Target, a host attachment protein from Bacteroidota: MRKRVGIWLDFNEANIIELGAGGKKDVKITTVPSGIEHYHPKGGARSKTPYGPMDQMSEKTYLERRKAQEKAYFKKLMEAVKDADDLFIFGPAEAREGLEKAIRANNNFRPRLWGSERVDYITQNQKVAKVRDFFSERNIF

Starting minibinder, 64 residues: QSYYYSRERRKVVDDLLDKLADEDEDAEDFFYPMSFKQYNDFFKEVLNSDDLYEALIKYVKKYA

The site comprised target loop residues Y121, I122 and T123, the helical stretch from Q124 to D133, and a separate loop bearing K24 and K25. Binder helix 1 lay against target Y121, T123 and N125, helix 2 reached the lysine loop, and helix 3 covered the target helix.

No binding was measured; all structures and outcomes here were computed. Each design was made from the running best, initially the starting sequence, and mutations were carried forward only if the design improved on it. Mutated positions always belong to the binder.

## Design 1: E28->W + F36->L

E28 formed a salt bridge with target K25, and F36 rested on target I122, Q126 and K130. After these mutations, the binder was predicted to bind far more loosely. No reliable pose emerged. Losing either the charge pair or the ring could have been responsible.

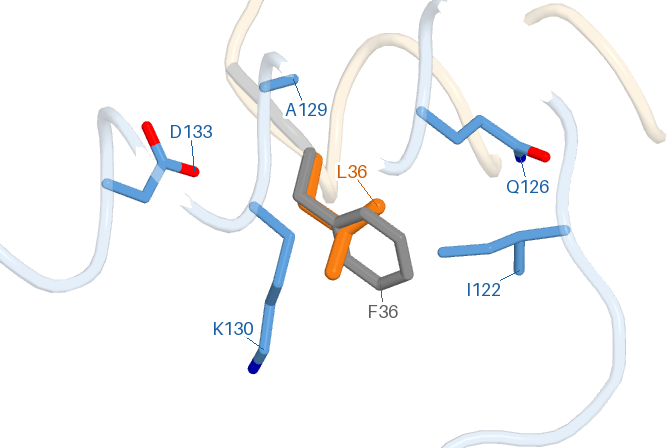
F36->L with target I122, Q126, A129, K130 and D133; the old side chain is gray, the new one orange and target residues blue. Here and below, any dashes link polar atoms that lie close in one sampled model; the discussion ignores those that don't recur across predictions.

## Design 2: Y39->T

Y39 lay across target N125, Q126 and A129. The model estimated that Y39->T greatly diminished binding. The binder could not be placed with confidence, perhaps because threonine was too short to cover this helical surface.

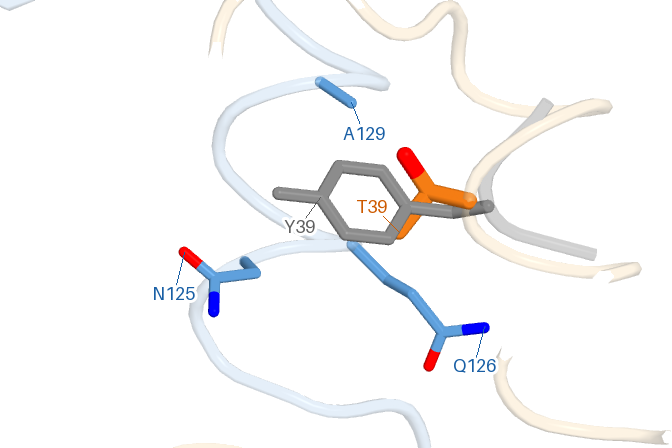
Y39->T beside target N125, Q126 and A129.

## Design 3: Q1->M + F36->H

Q1 had no stable target contact, while F36 sat against target I122, Q126 and K130. With this pair, predicted binding got much worse. The pose was uncertain. A smaller, more polar ring at 36 seemed the likelier cause, though it was not tested alone.

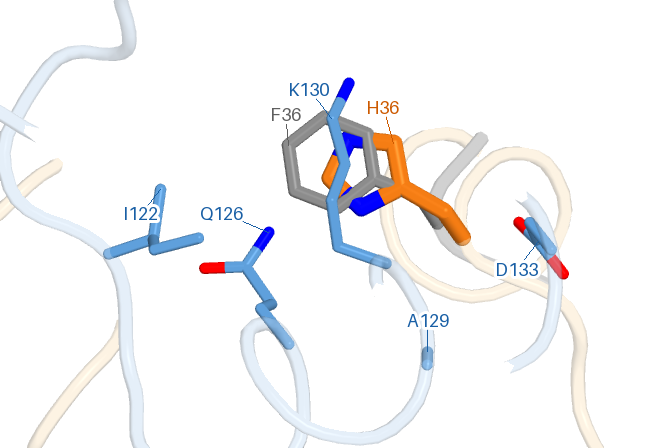
F36->H among target I122, Q126, A129, K130 and D133.

## Design 4: D14->T + S35->N

D14, in helix 1, hydrogen-bonded to target T123 and N125, including the N125 backbone. Loop residue S35 grazed target A129 and D133. This variant lost much of its predicted affinity. No dependable arrangement was found; threonine probably could not reproduce the carboxylate's bonds, although S35->N may have contributed.

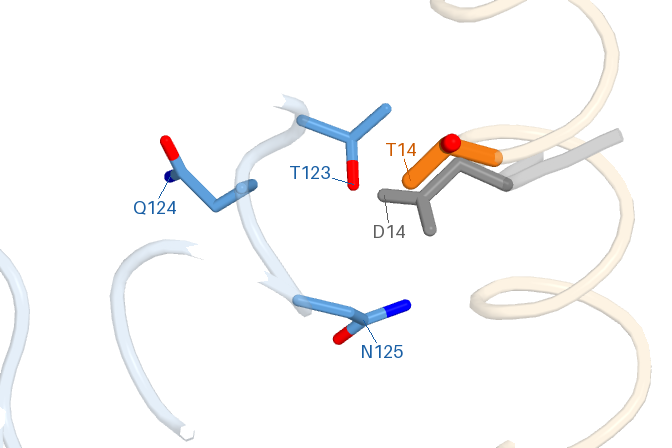
D14->T, overlaid on the earlier pose, with target T123, Q124 and N125.

## Design 5: D14->L + F43->W

D14 bonded to target T123 and N125, and F43, in helix 3, leaned on target T123 and Q126. The pair was predicted to be a major setback. Its contacts could not be trusted. Leucine's side chain cannot hydrogen-bond, and tryptophan may have crowded the same patch.

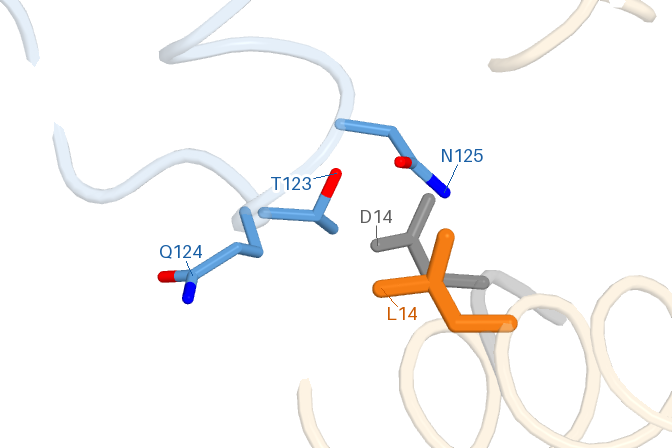
D14->L, placed on the earlier pose, near target T123, Q124 and N125.

## Design 6: Y39->V

The Y39 ring covered target N125, Q126 and A129. In the model, Y39->V appeared to impair binding severely. No clear pose resulted. Like threonine, valine is short and beta-branched, which may have cost both reach and stability in helix 3.

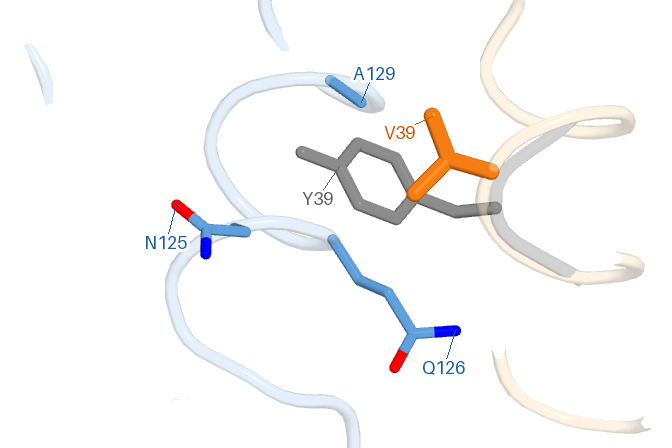
Y39->V, overlaid on the earlier pose, with target N125, Q126 and A129.

## Design 7: D14->H

D14 met target T123 and N125 at the start of the target helix. After D14->H, the binder was expected to bind far more loosely. Its placement was unresolved. Exposed backbone amides at a helix start suit a small, negative acceptor, which could explain all three results at 14.

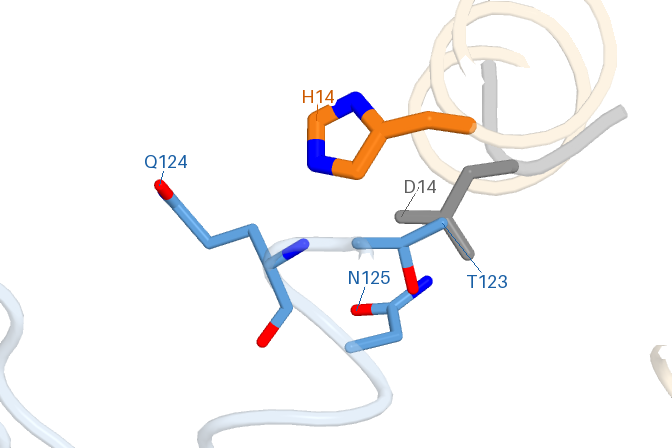
D14->H beside target T123, Q124 and N125.

## Design 8: Y32->L + F43->M

Y32, in helix 2, bonded through its backbone to target R132, and F43 touched target T123 and Q126. The model estimated that the pair sharply diminished binding. L32 kept the backbone bond and nestled against target K24 and K25, but M43 only brushed target T123, and binder R10 lost its bond to the target Y121 backbone. Reduced packing at 43 was a plausible cause.

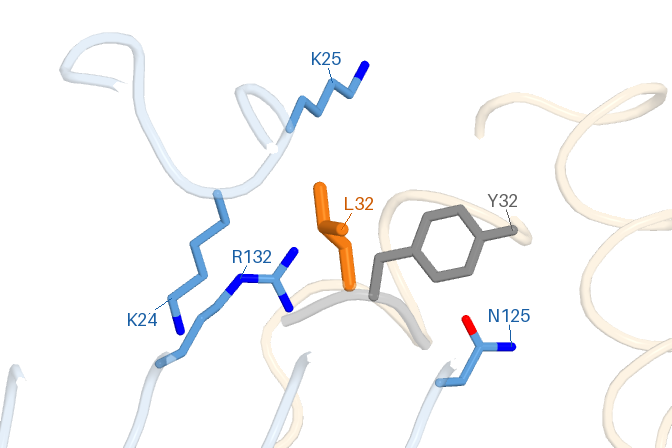
Y32->L with target K24, K25, N125 and R132.

## Design 9: N40->L

N40, in helix 3, hydrogen-bonded to target Q126. With leucine there, computed binding got far worse. The complex had no reliable geometry, suggesting that target Q126 needed a polar partner.

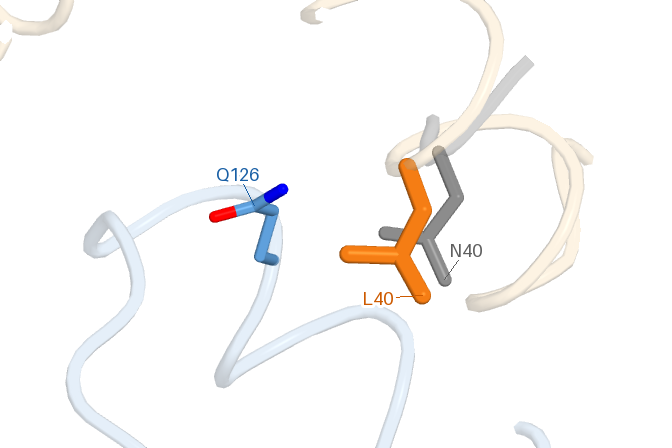
N40->L beside target Q126.

## Design 10: E28->D

E28, in helix 2, both lay against target K25 and paired with its charge. The E28->D variant lost predicted affinity. D28 kept the salt bridge without the packing, while binder Y32 gained contact with target K24 and bonds to the backbone of target K24 and K25. Shorter reach may have mattered, but these mixed changes did not clearly explain the loss.

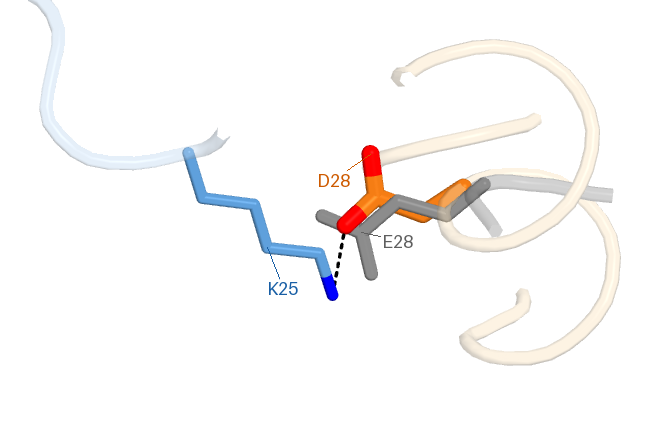
E28->D beside target K25.

## Design 11: D29->Y

Neighboring D29 also formed a salt bridge with target K25. D29->Y was modelled as a large setback. Y29 found no lasting contact. Binder Y32 gained packing against target K24 but lost its bond to target R132, and binder P33 came off target K24. Removing the charge while adding bulk may have unsettled this edge of the interface.

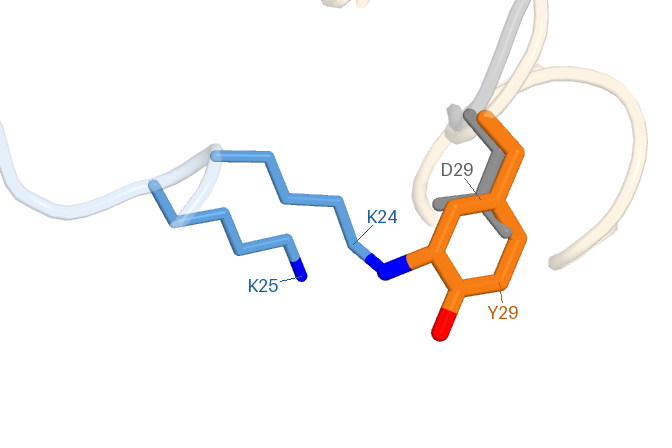
D29->Y near target K24 and K25.

## Design 12: N40->P

The N40 amide bonded to target Q126. Proline appeared to impair predicted binding greatly. No convincing pose remained. Like leucine, it removed the polar side chain, and it may also have distorted helix 3.

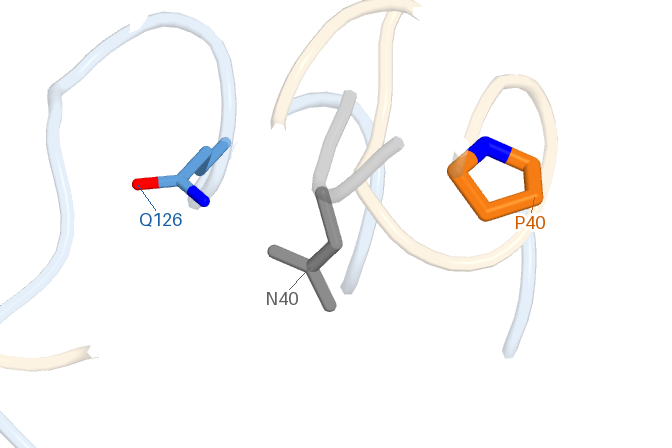
N40->P, laid onto the earlier pose, with target Q126.

## Design 13: F36->L + F43->H

F36 contacted target I122, Q126 and K130, and F43 contacted target T123 and Q126. After both mutations, the binder was predicted to bind much more loosely. New contacts could not be assigned. Helix 3 probably depended on large nonpolar rings, though their individual shares were not separated.

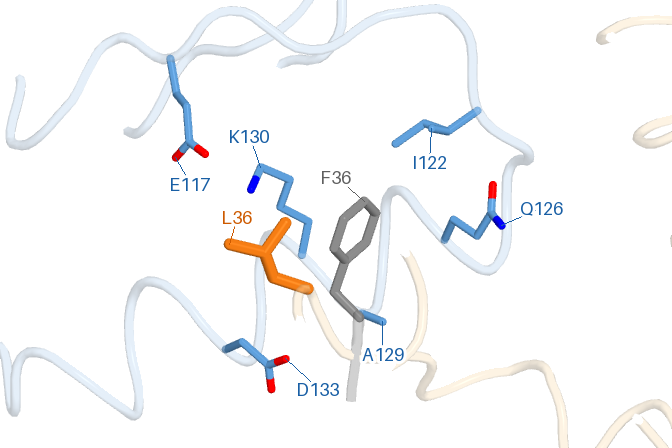
F36->L with target E117, I122, Q126, A129, K130 and D133.

## Design 14: Q1->Y + Y32->N

Q1 made no consistent contact, and the Y32 backbone bonded to target R132. The model estimated that these mutations strongly diminished binding. Y1 stayed unengaged. N32 kept the backbone bond and touched target K24, but binder D29 lost its salt bridge to target K25. A small polar residue may have been a poor match for the lysines' hydrocarbon stems.

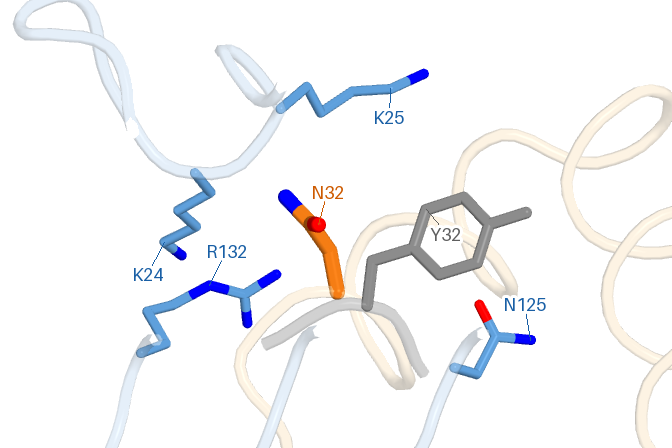
Y32->N with target K24, K25, N125 and R132.

## Design 15: L17->M + K37->E

L17, in helix 1, skimmed target N125, and K37, in helix 3, skimmed target D133. Here, predicted binding got worse. M17 remained marginal, and E37 had no persistent contact. Repulsion between E37 and target D133 was one possible reason, but neither mutation was isolated.

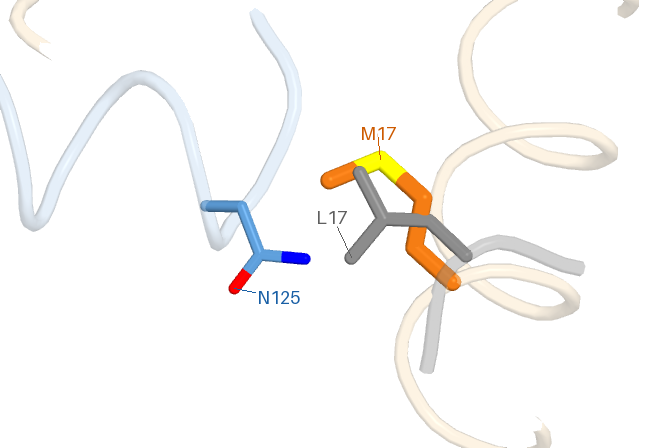
L17->M near target N125.

## Design 16: Y39->L

Y39 spanned target N125, Q126 and A129. The Y39->L variant lost a great deal of computed affinity, leaving the starting sequence as the running best. Its pose was indeterminate. Since leucine favors helices, loss of the broad phenolic ring seemed the best shared explanation for all three substitutions here.

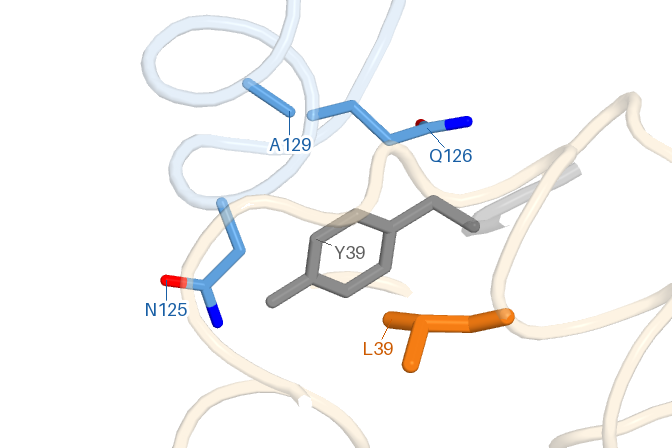
Y39->L, set on the earlier pose, with target N125, Q126 and A129.

## Design 17: S2->N + M34->F

Both positions lay in loops: S2 had no regular contact, and M34 lightly touched target A129 and R132. The pair was predicted to be an improvement and became the running best. N2 remained unengaged, and F34 only grazed target A129. Binder Y32 gained packing against target K24 as binder P33 lost it. Phenylalanine may have reshaped its loop, but the contacts did not establish why the pair helped.

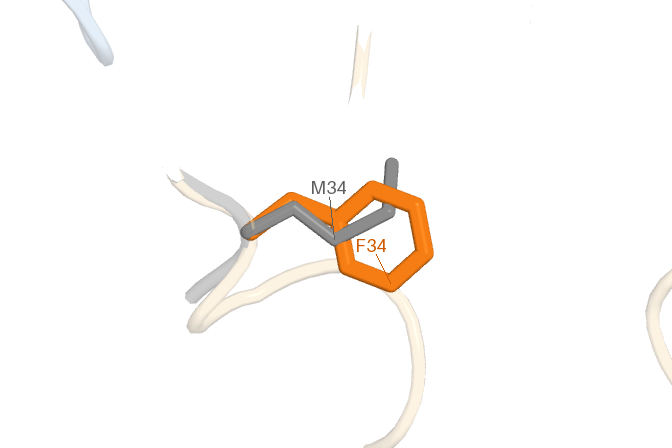
M34->F, with no target residue close enough to draw.

## Design 18: Y32->L

In the new running best, Y32 lay against target K24 and K25 and hydrogen-bonded to their backbone. Y32->L appeared to improve predicted binding and was kept. L32 held the packing without those bonds, while binder E28 stopped packing against target K25. Leucine may have fitted the lysine stems better than tyrosine or asparagine. This also pointed to F43->M as the liability in design 8, although the backgrounds differed.

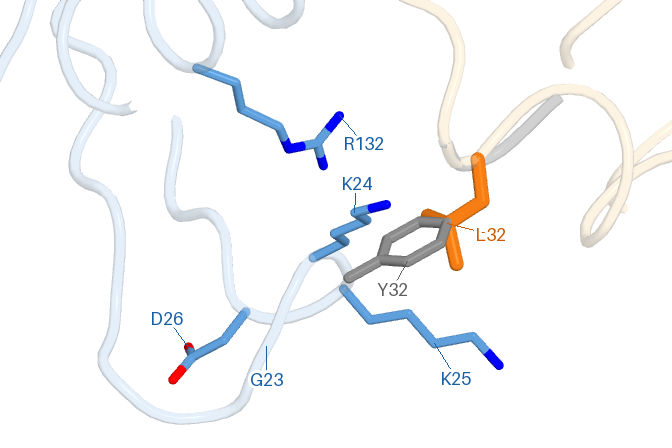
Y32->L with target G23, K24, K25, D26 and R132.

## Overall best and lessons

The best design carried S2->N + Y32->L + M34->F: QNYYYSRERRKVVDDLLDKLADEDEDAEDFFLPFSFKQYNDFFKEVLNSDDLYEALIKYVKKYA

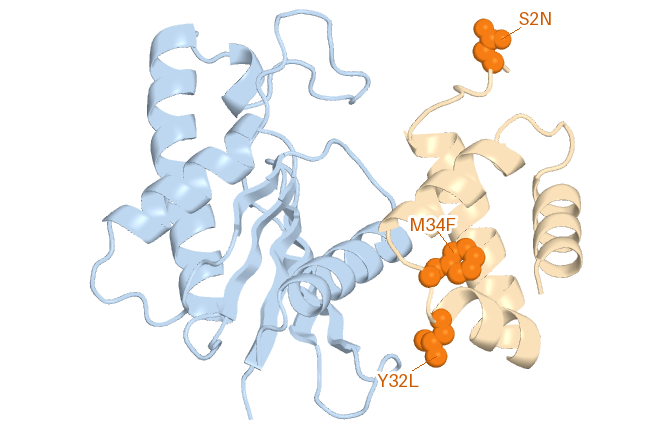
The final complex, with the target pale blue, the binder pale orange and side chains differing from the start as orange spheres.

This design was predicted to bind far better than the start, with a confidently modelled interface.

The predictions favored polar side chains on binder helix 1, especially aspartate at 14 against target T123 and N125. Binder D18 also bonded to target N125, and binder R7 and R10 engaged target Y121, but these three were never varied. On binder helix 3, the preference was for aromatic F36, Y39 and F43 around target Q126, with N40 as its hydrogen-bond partner. The evidence for 36 and 43 came only from paired mutations. Against target K24 and K25, leucine was favored at binder position 32.

The predictions argued against shrinking the helix 3 aromatics, replacing D14, or removing the polar group at 40. Changing binder E28 or D29 was also unfavorable in the starting background, although neither salt bridge featured in the final interface.